Fitting a minibinder to a GrpB family protein

The surface this binder covers, on a GrpB family protein from Intestinimonas timonensis, is made mostly of loops, with a little strand and helix. A tryptophan and a tyrosine offer aromatic rings, while an arginine and several acidic side chains supply charge.

The target sequence is: MSLGMRRTDVRLSEYDSEWEQIFQAERARLAVVLGERAAAIEHIGSTSVPGLKAKPILDIAVGLWTMEDAASLVRPLEELGYVYRPKSGTPERLFFAKGPEECRTHYLHCEVYGSASWRGQILFRDRLIQNPQLRQAYQALKEQLAAQYPDDRQRYTQGKESFVQQVLSAP

The starting minibinder, 72 residues long, is: RRRTLVVDLPRPFSPEDRAIAANLRNPELARRYLRYLERRARERGAELVLGRELAEQLRRADRSFARYRVAD

In silico complex, binder last:
Amino acid sequence: MSLGMRRTDVRLSEYDSEWEQIFQAERARLAVVLGERAAAIEHIGSTSVPGLKAKPILDIAVGLWTMEDAASLVRPLEELGYVYRPKSGTPERLFFAKGPEECRTHYLHCEVYGSASWRGQILFRDRLIQNPQLRQAYQALKEQLAAQYPDDRQRYTQGKESFVQQVLSAP
Amino acid sequence: RRRTLVVDLPRPFSPEDRAIAANLRNPELARRYLRYLERRARERGAELVLGRELAEQLRRADRSFARYRVAD
Repeated sequence: MSLGMRRTDVRLSEYDSEWEQIFQAERARLAVVLGERAAAIEHIGSTSVPGLKAKPILDIAVGLWTMEDAASLVRPLEELGYVYRPKSGTPERLFFAKGPEECRTHYLHCEVYGSASWRGQILFRDRLIQNPQLRQAYQALKEQLAAQYPDDRQRYTQGKESFVQQVLSAP
Repeated sequence: RRRTLVVDLPRPFSPEDRAIAANLRNPELARRYLRYLERRARERGAELVLGRELAEQLRRADRSFARYRVAD
């Protein structure tokens, strides 16, 4: 199975070209369910960067016109197997998870299209796609963090924050 | 008895509010947003009416958006 990881594990897989196809199929399902509420649906995170090792869980960003609709997303997304996780999000970005705890396959991030959060996720992805040296530096960092924190998802995530900010602030 | 859904621009107090306003300068995004608003109004059995600031912003983006009813 090309996607799936226990919720609490930190394990990196080689890039799998099937990830883009799986994203496109999921995007089509999301587009039907969300309809005109979604201004955009994007593949983000490390699984969206060819050649980059990643946790085998797709990250998907949904760009909304307004957060006023946020509550109305819960039931439609449940039809696709997404469970709302309020503690994993922020007031400006809702978080949903798909798959049981032993096999998470998709994370969904719902936020205002064109917001700072949205733009940061897209820019980070695009810079890693365009710059092999940045991609390799990020992979080395992630491998080091996964070795240091194989069961500590929080410290793994925290360890990446400075690199992400450096990439986003570069000219 | 008529029902209306009145929609205006949020005041630009936050980065999110600025993102909404910036999206509407693009005529294609504005067109998709208006279709979304029309759908919302139909679901509520209401007529869509644009607030003054939203209507002005949209008309600057594309003249064809003047066809929508405007509040006030």

All structures and changes in binding described here come from a computer model that evaluates predicted interfaces, and none has been measured.

At the start, the binder's first helix lies against target residues Tyr113, Gly114 and Ser115. Its second helix covers the target's Trp65 and reaches Glu36, Arg37, Glu68 and Asp69. Substitutions are always in the binder, and each mutant is compared with the template, the best design up to that point.

Problem: What happens when E16K in the first helix is combined with R32K and R39A in the second?

Solution: The mutant ranks far higher and becomes the template. Glu16 sits near the target's Glu92, whereas Lys16 rests against target Val112, plausibly relieving a repulsion between acids. Lys32 preserves the arginine's hydrogen bond to the backbone of target Ala39 and its contact with target Trp65. Binder position 39 only grazes target Glu36 before and after. The gain comes even though binder Arg40 loses its salt bridge to target Glu68, and no single substitution can take the credit.

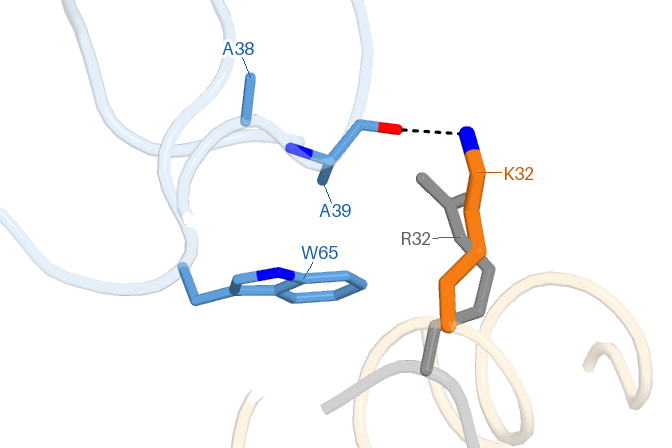
R32K beside target Ala38, Ala39 and Trp65, with the old side chain gray, the new one orange and the target's residues blue. Throughout, dashed lines are the polar contacts of just the one model drawn; the description keeps to bonds found in a majority of the models.

Problem: How do K16L, L29F and A39E fare together?

Solution: They are predicted to be strongly deleterious, and the binder can no longer be placed reliably. In the template, Lys16 meets target Val112 and Leu29 meets target Tyr113. A bulkier phenylalanine might crowd that tyrosine, or Glu39 might repel target Glu36, but both ideas are conjecture.

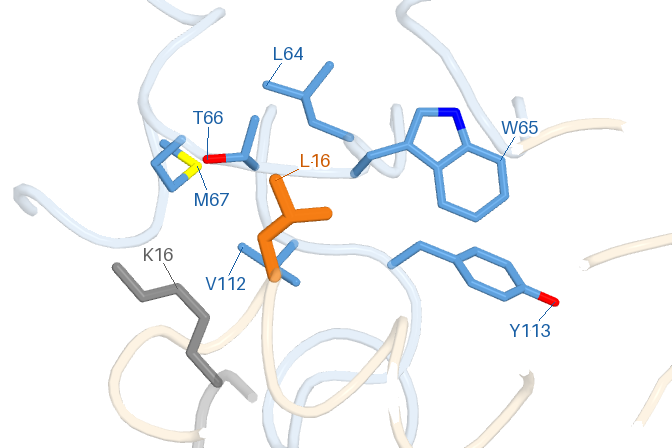
K16L laid onto the template's pose, near target Trp65, Met67, Val112 and Tyr113.

Problem: What does Y36N do in the second helix?

Solution: The calculation heavily disfavors it and finds no dependable binding position. Binder Tyr36 lies against the target's Glu36, Arg37, Trp65 and Asp69, and hydrogen bonds to that aspartate. Asparagine can form hydrogen bonds too, but probably lacks the reach and broad face to span this patch.

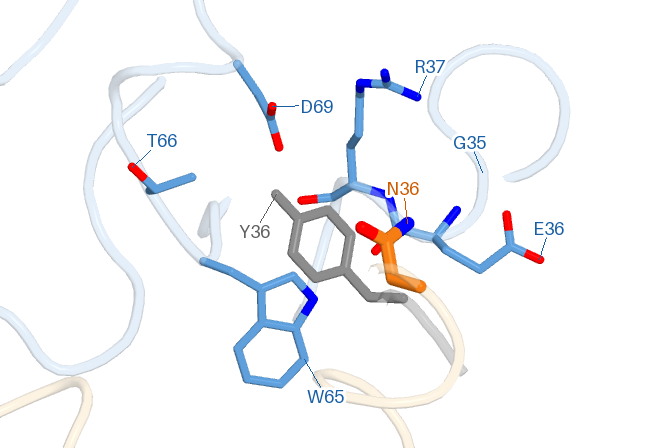
Y36N laid onto the template's pose, among target Glu36, Arg37, Trp65 and Asp69.

Problem: Does P15E, early in the first helix, make a difference?

Solution: It is predicted to be neutral, so the template keeps its proline. Pro15 has no lasting contact with the target, and glutamate only brushes target Ser115, Ala116 and Arg119, apparently too lightly for the opposite charges to matter.

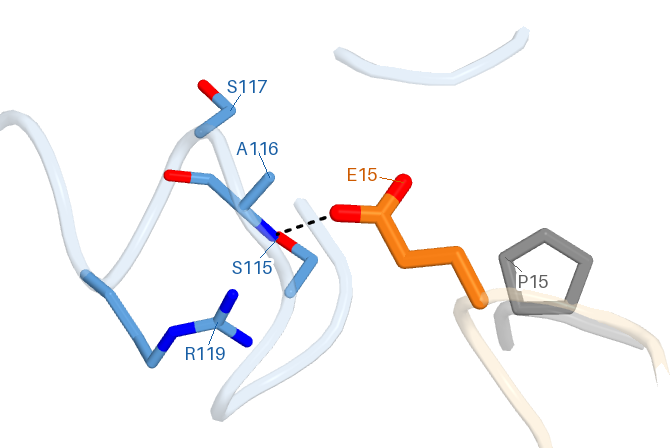
P15E near target Ser115, Ala116, Ser117 and Arg119.

Problem: What follows from N23M, Y36K and E43D?

Solution: This mutant ranks far lower, with no trustworthy placement on the target. It alters Asn23, which touches target Tyr113, removes the Tyr36 ring, and shortens Glu43, the salt-bridge partner of target Arg37. Given Y36N, losing the ring may be explanation enough, though the effects cannot be separated.

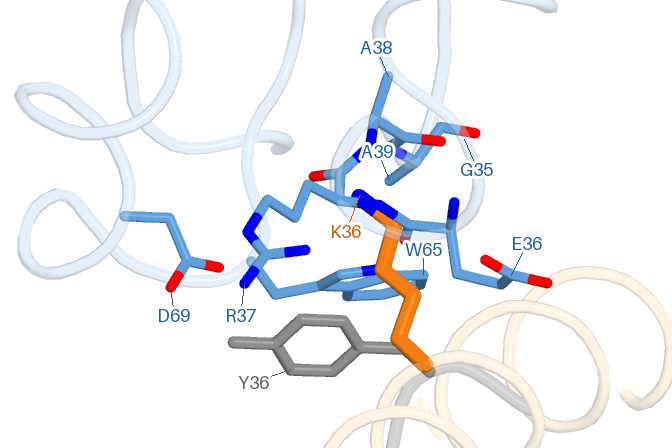
Y36K laid onto the template's pose, among target Glu36, Arg37, Trp65 and Asp69.

Problem: And if E43D comes with Y33T and Y36F instead?

Solution: The combination is computed to be unfavorable, and the binder docks differently. Thr33 touches target Trp65, as Tyr33 does, and adds a hydrogen bond to target Glu36. Phe36 still meets the target's Glu36, Arg37 and Asp69, but leaves Trp65 and has no hydroxyl to bond with Asp69. Asp43 loses the salt bridge. Keeping a ring at position 36 may explain why the setback is milder.

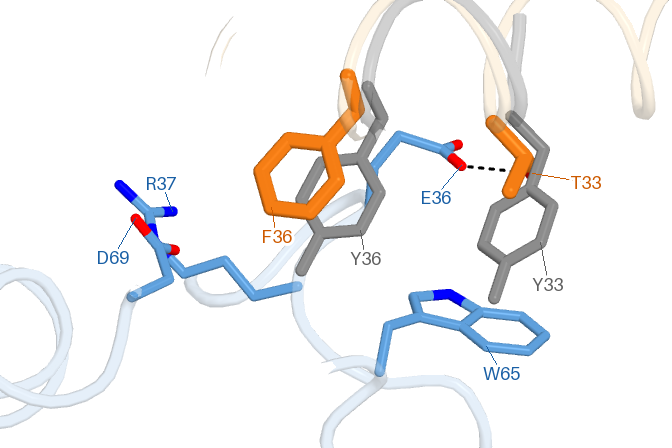
Y36F and Y33T, with the old binder laid onto the new pose, beside target Glu36, Arg37, Trp65 and Asp69.

Problem: What is the effect of the charge reversal R35E in the second helix?

Solution: It ranks lower. Either side chain only skims target Glu36, but charges act at a distance, so an acid here may be repelled. Binder Arg40 also ends up near target Arg37, another pairing of like charges.

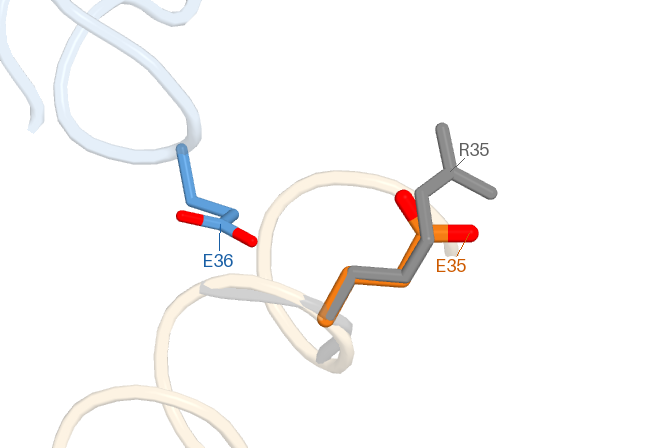
R35E beside target Glu36.

Problem: How does that helix respond to the hydrophobic set R35L, A39I and E43L?

Solution: The set is strongly disfavored by the calculation, which yields no convincing complex. Positions 35 and 39 border target Glu36, and Glu43 pairs with target Arg37. Greasy side chains may suit this charged rim poorly, since they can shield its charges from water without offering them partners.

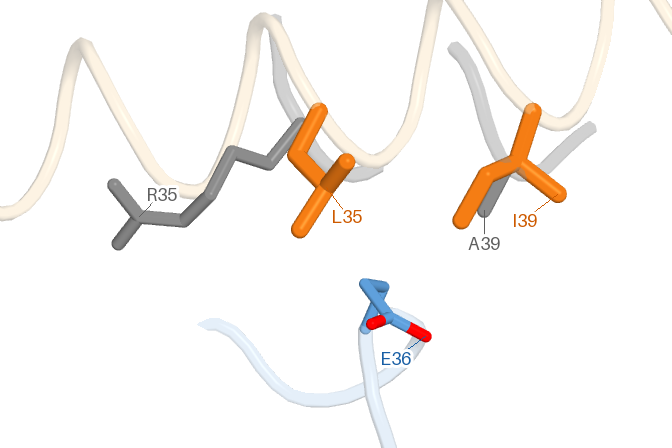
A39I and R35L beside target Glu36.

Problem: What about the hydrophobic substitution A19I in the first helix?

Solution: A19I is predicted to be beneficial and joins the template. Ala19 contacts target Gly114, while isoleucine reaches target Ser115 as well. Glycine leaves the loop's backbone exposed, and the larger side chain probably covers it more fully.

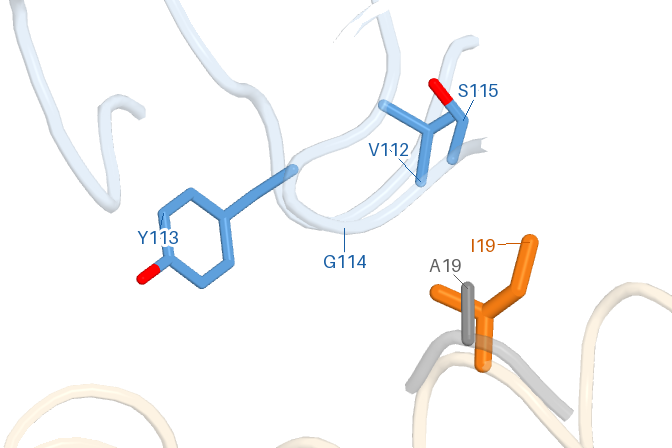
A19I beside target Val112, Tyr113, Gly114 and Ser115.

Problem: What happens when L29N puts a polar residue next to target Tyr113?

Solution: The mutant ranks higher and is carried forward. Asn29, in the second helix, keeps leucine's contact with the tyrosine and adds a hydrogen bond to it. The two side chains have similar shapes, so the new bond is the likely source of the gain.

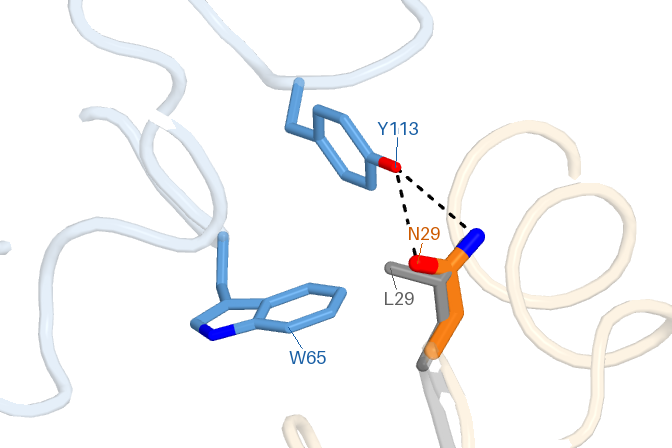
L29N beside target Trp65 and Tyr113.

Problem: Does removing a charge from the first helix with D17T matter?

Solution: It ranks about level with the template and is not kept. Neither aspartate nor threonine engages the target consistently.

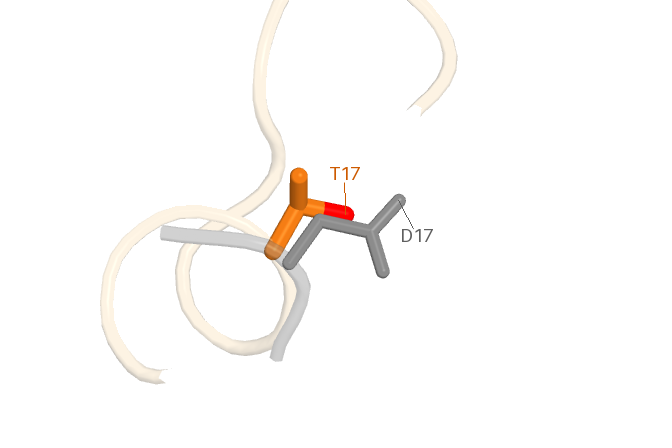
D17T, with no target residue close enough to be drawn.

Problem: What does L9F do in a binder loop?

Solution: It is computed to be unfavorable. Neither residue makes a stable contact with the target, and binder Arg40 even gains a salt bridge to target Asp69. The contacts do not explain this result.

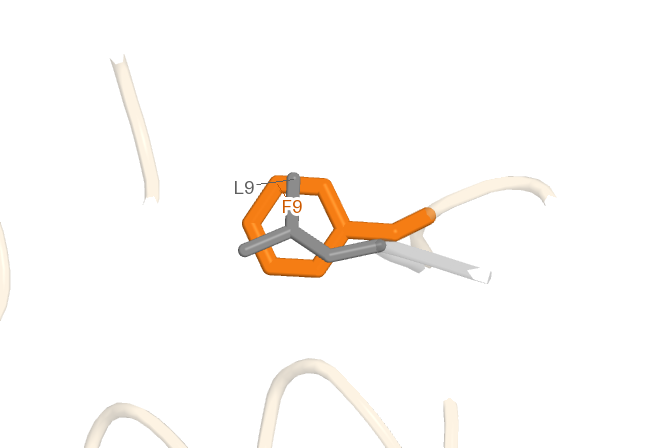
L9F, with no target residue near enough to be shown.

Problem: How do T4A, I20L and E43A perform as a group?

Solution: The calculation favors them, and all three enter the template. Ile20, in the first helix, hardly reaches target Trp65, whereas Leu20 settles against it. Position 4, in the first strand, has no regular target partner either way, and Ala43 gives up the salt bridge to target Arg37. Better packing on the tryptophan is a plausible but unisolated cause, and the bridge appears dispensable in this setting.

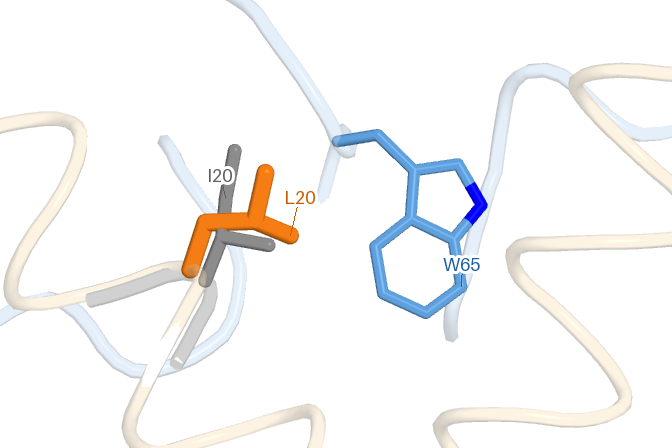
I20L beside target Trp65.

Problem: What comes of L20K at the same position?

Solution: The prediction is strongly deleterious. Leucine's contact with target Trp65 gives way to a lysine near the positive target Arg119, and the binder shifts. Ile19 leaves target Gly114 and Ser115, and Asn23 no longer rests on target Tyr113. New contacts, from Asp17 to target Met67 and from Arg18 to target Glu68, evidently do not compensate. The site seems to prefer a nonpolar side chain.

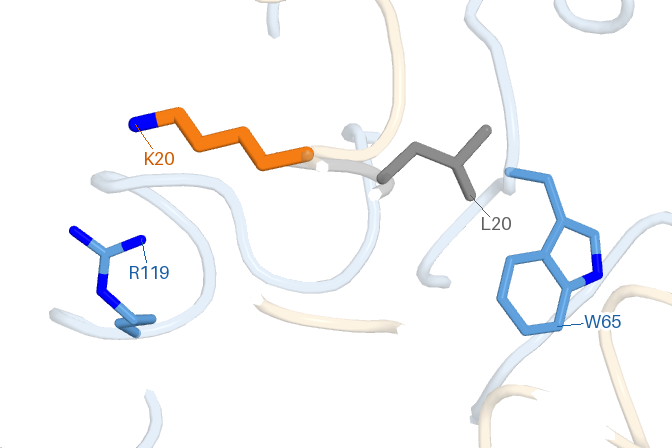
L20K with target Trp65 and Arg119.

Problem: What is the result of N23Y, Y33I and A39Y?

Solution: The mutant ranks far lower, and its position on the target is unresolved. In the template, Asn23 hydrogen bonds to the backbone of target Tyr113, Tyr33 leans on target Trp65, and binder Ala39 now sits against target Glu36. The new tyrosines may be too large, and isoleucine may replace a ring poorly, but none is tested alone.

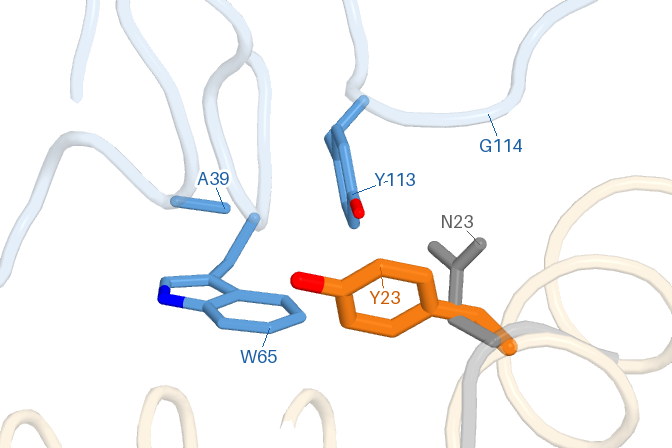
N23Y laid onto the template's pose, near target Ala39, Trp65, Tyr113 and Gly114.

The best design overall carries T4A, E16K, A19I, I20L, L29N, R32K, R39A and E43A. It ranks far higher than the start, and its interface is predicted with confidence.

Its sequence is: RRRALVVDLPRPFSPKDRILAANLRNPENARKYLRYLEARARARGAELVLGRELAEQLRRADRSFARYRVAD

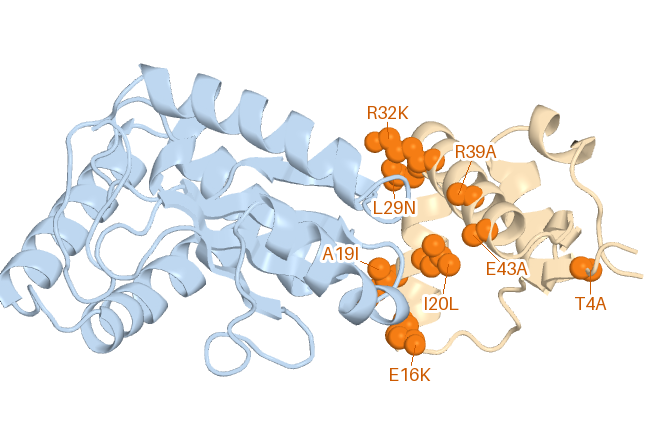
The final complex, with the target pale blue, the binder pale orange and the side chains that differ from the start as orange spheres.

The predictions favor a binder that surrounds target Trp65, here with Leu20, Lys32, Tyr33 and Tyr36. The clearest single-substitution evidence supports a nonpolar residue at position 20 and tyrosine at 36, whose hydroxyl also reaches target Asp69. Along the target's loop from Tyr113 to Ser115, they favor isoleucine over alanine at binder position 19 and a hydrogen-bonding asparagine at 29, with Asn23 holding the loop's backbone. Alanine at binder positions 39 and 43 is supported only in combination with other substitutions.

The calculations argue against removing the ring at binder position 36, putting lysine at 20, or loading the rim around target Glu36 and Arg37 with large hydrophobic groups. They also suggest keeping acidic side chains away from target Glu36 and Glu92, and giving packing and hydrogen bonds around the two aromatic residues priority over extra salt bridges.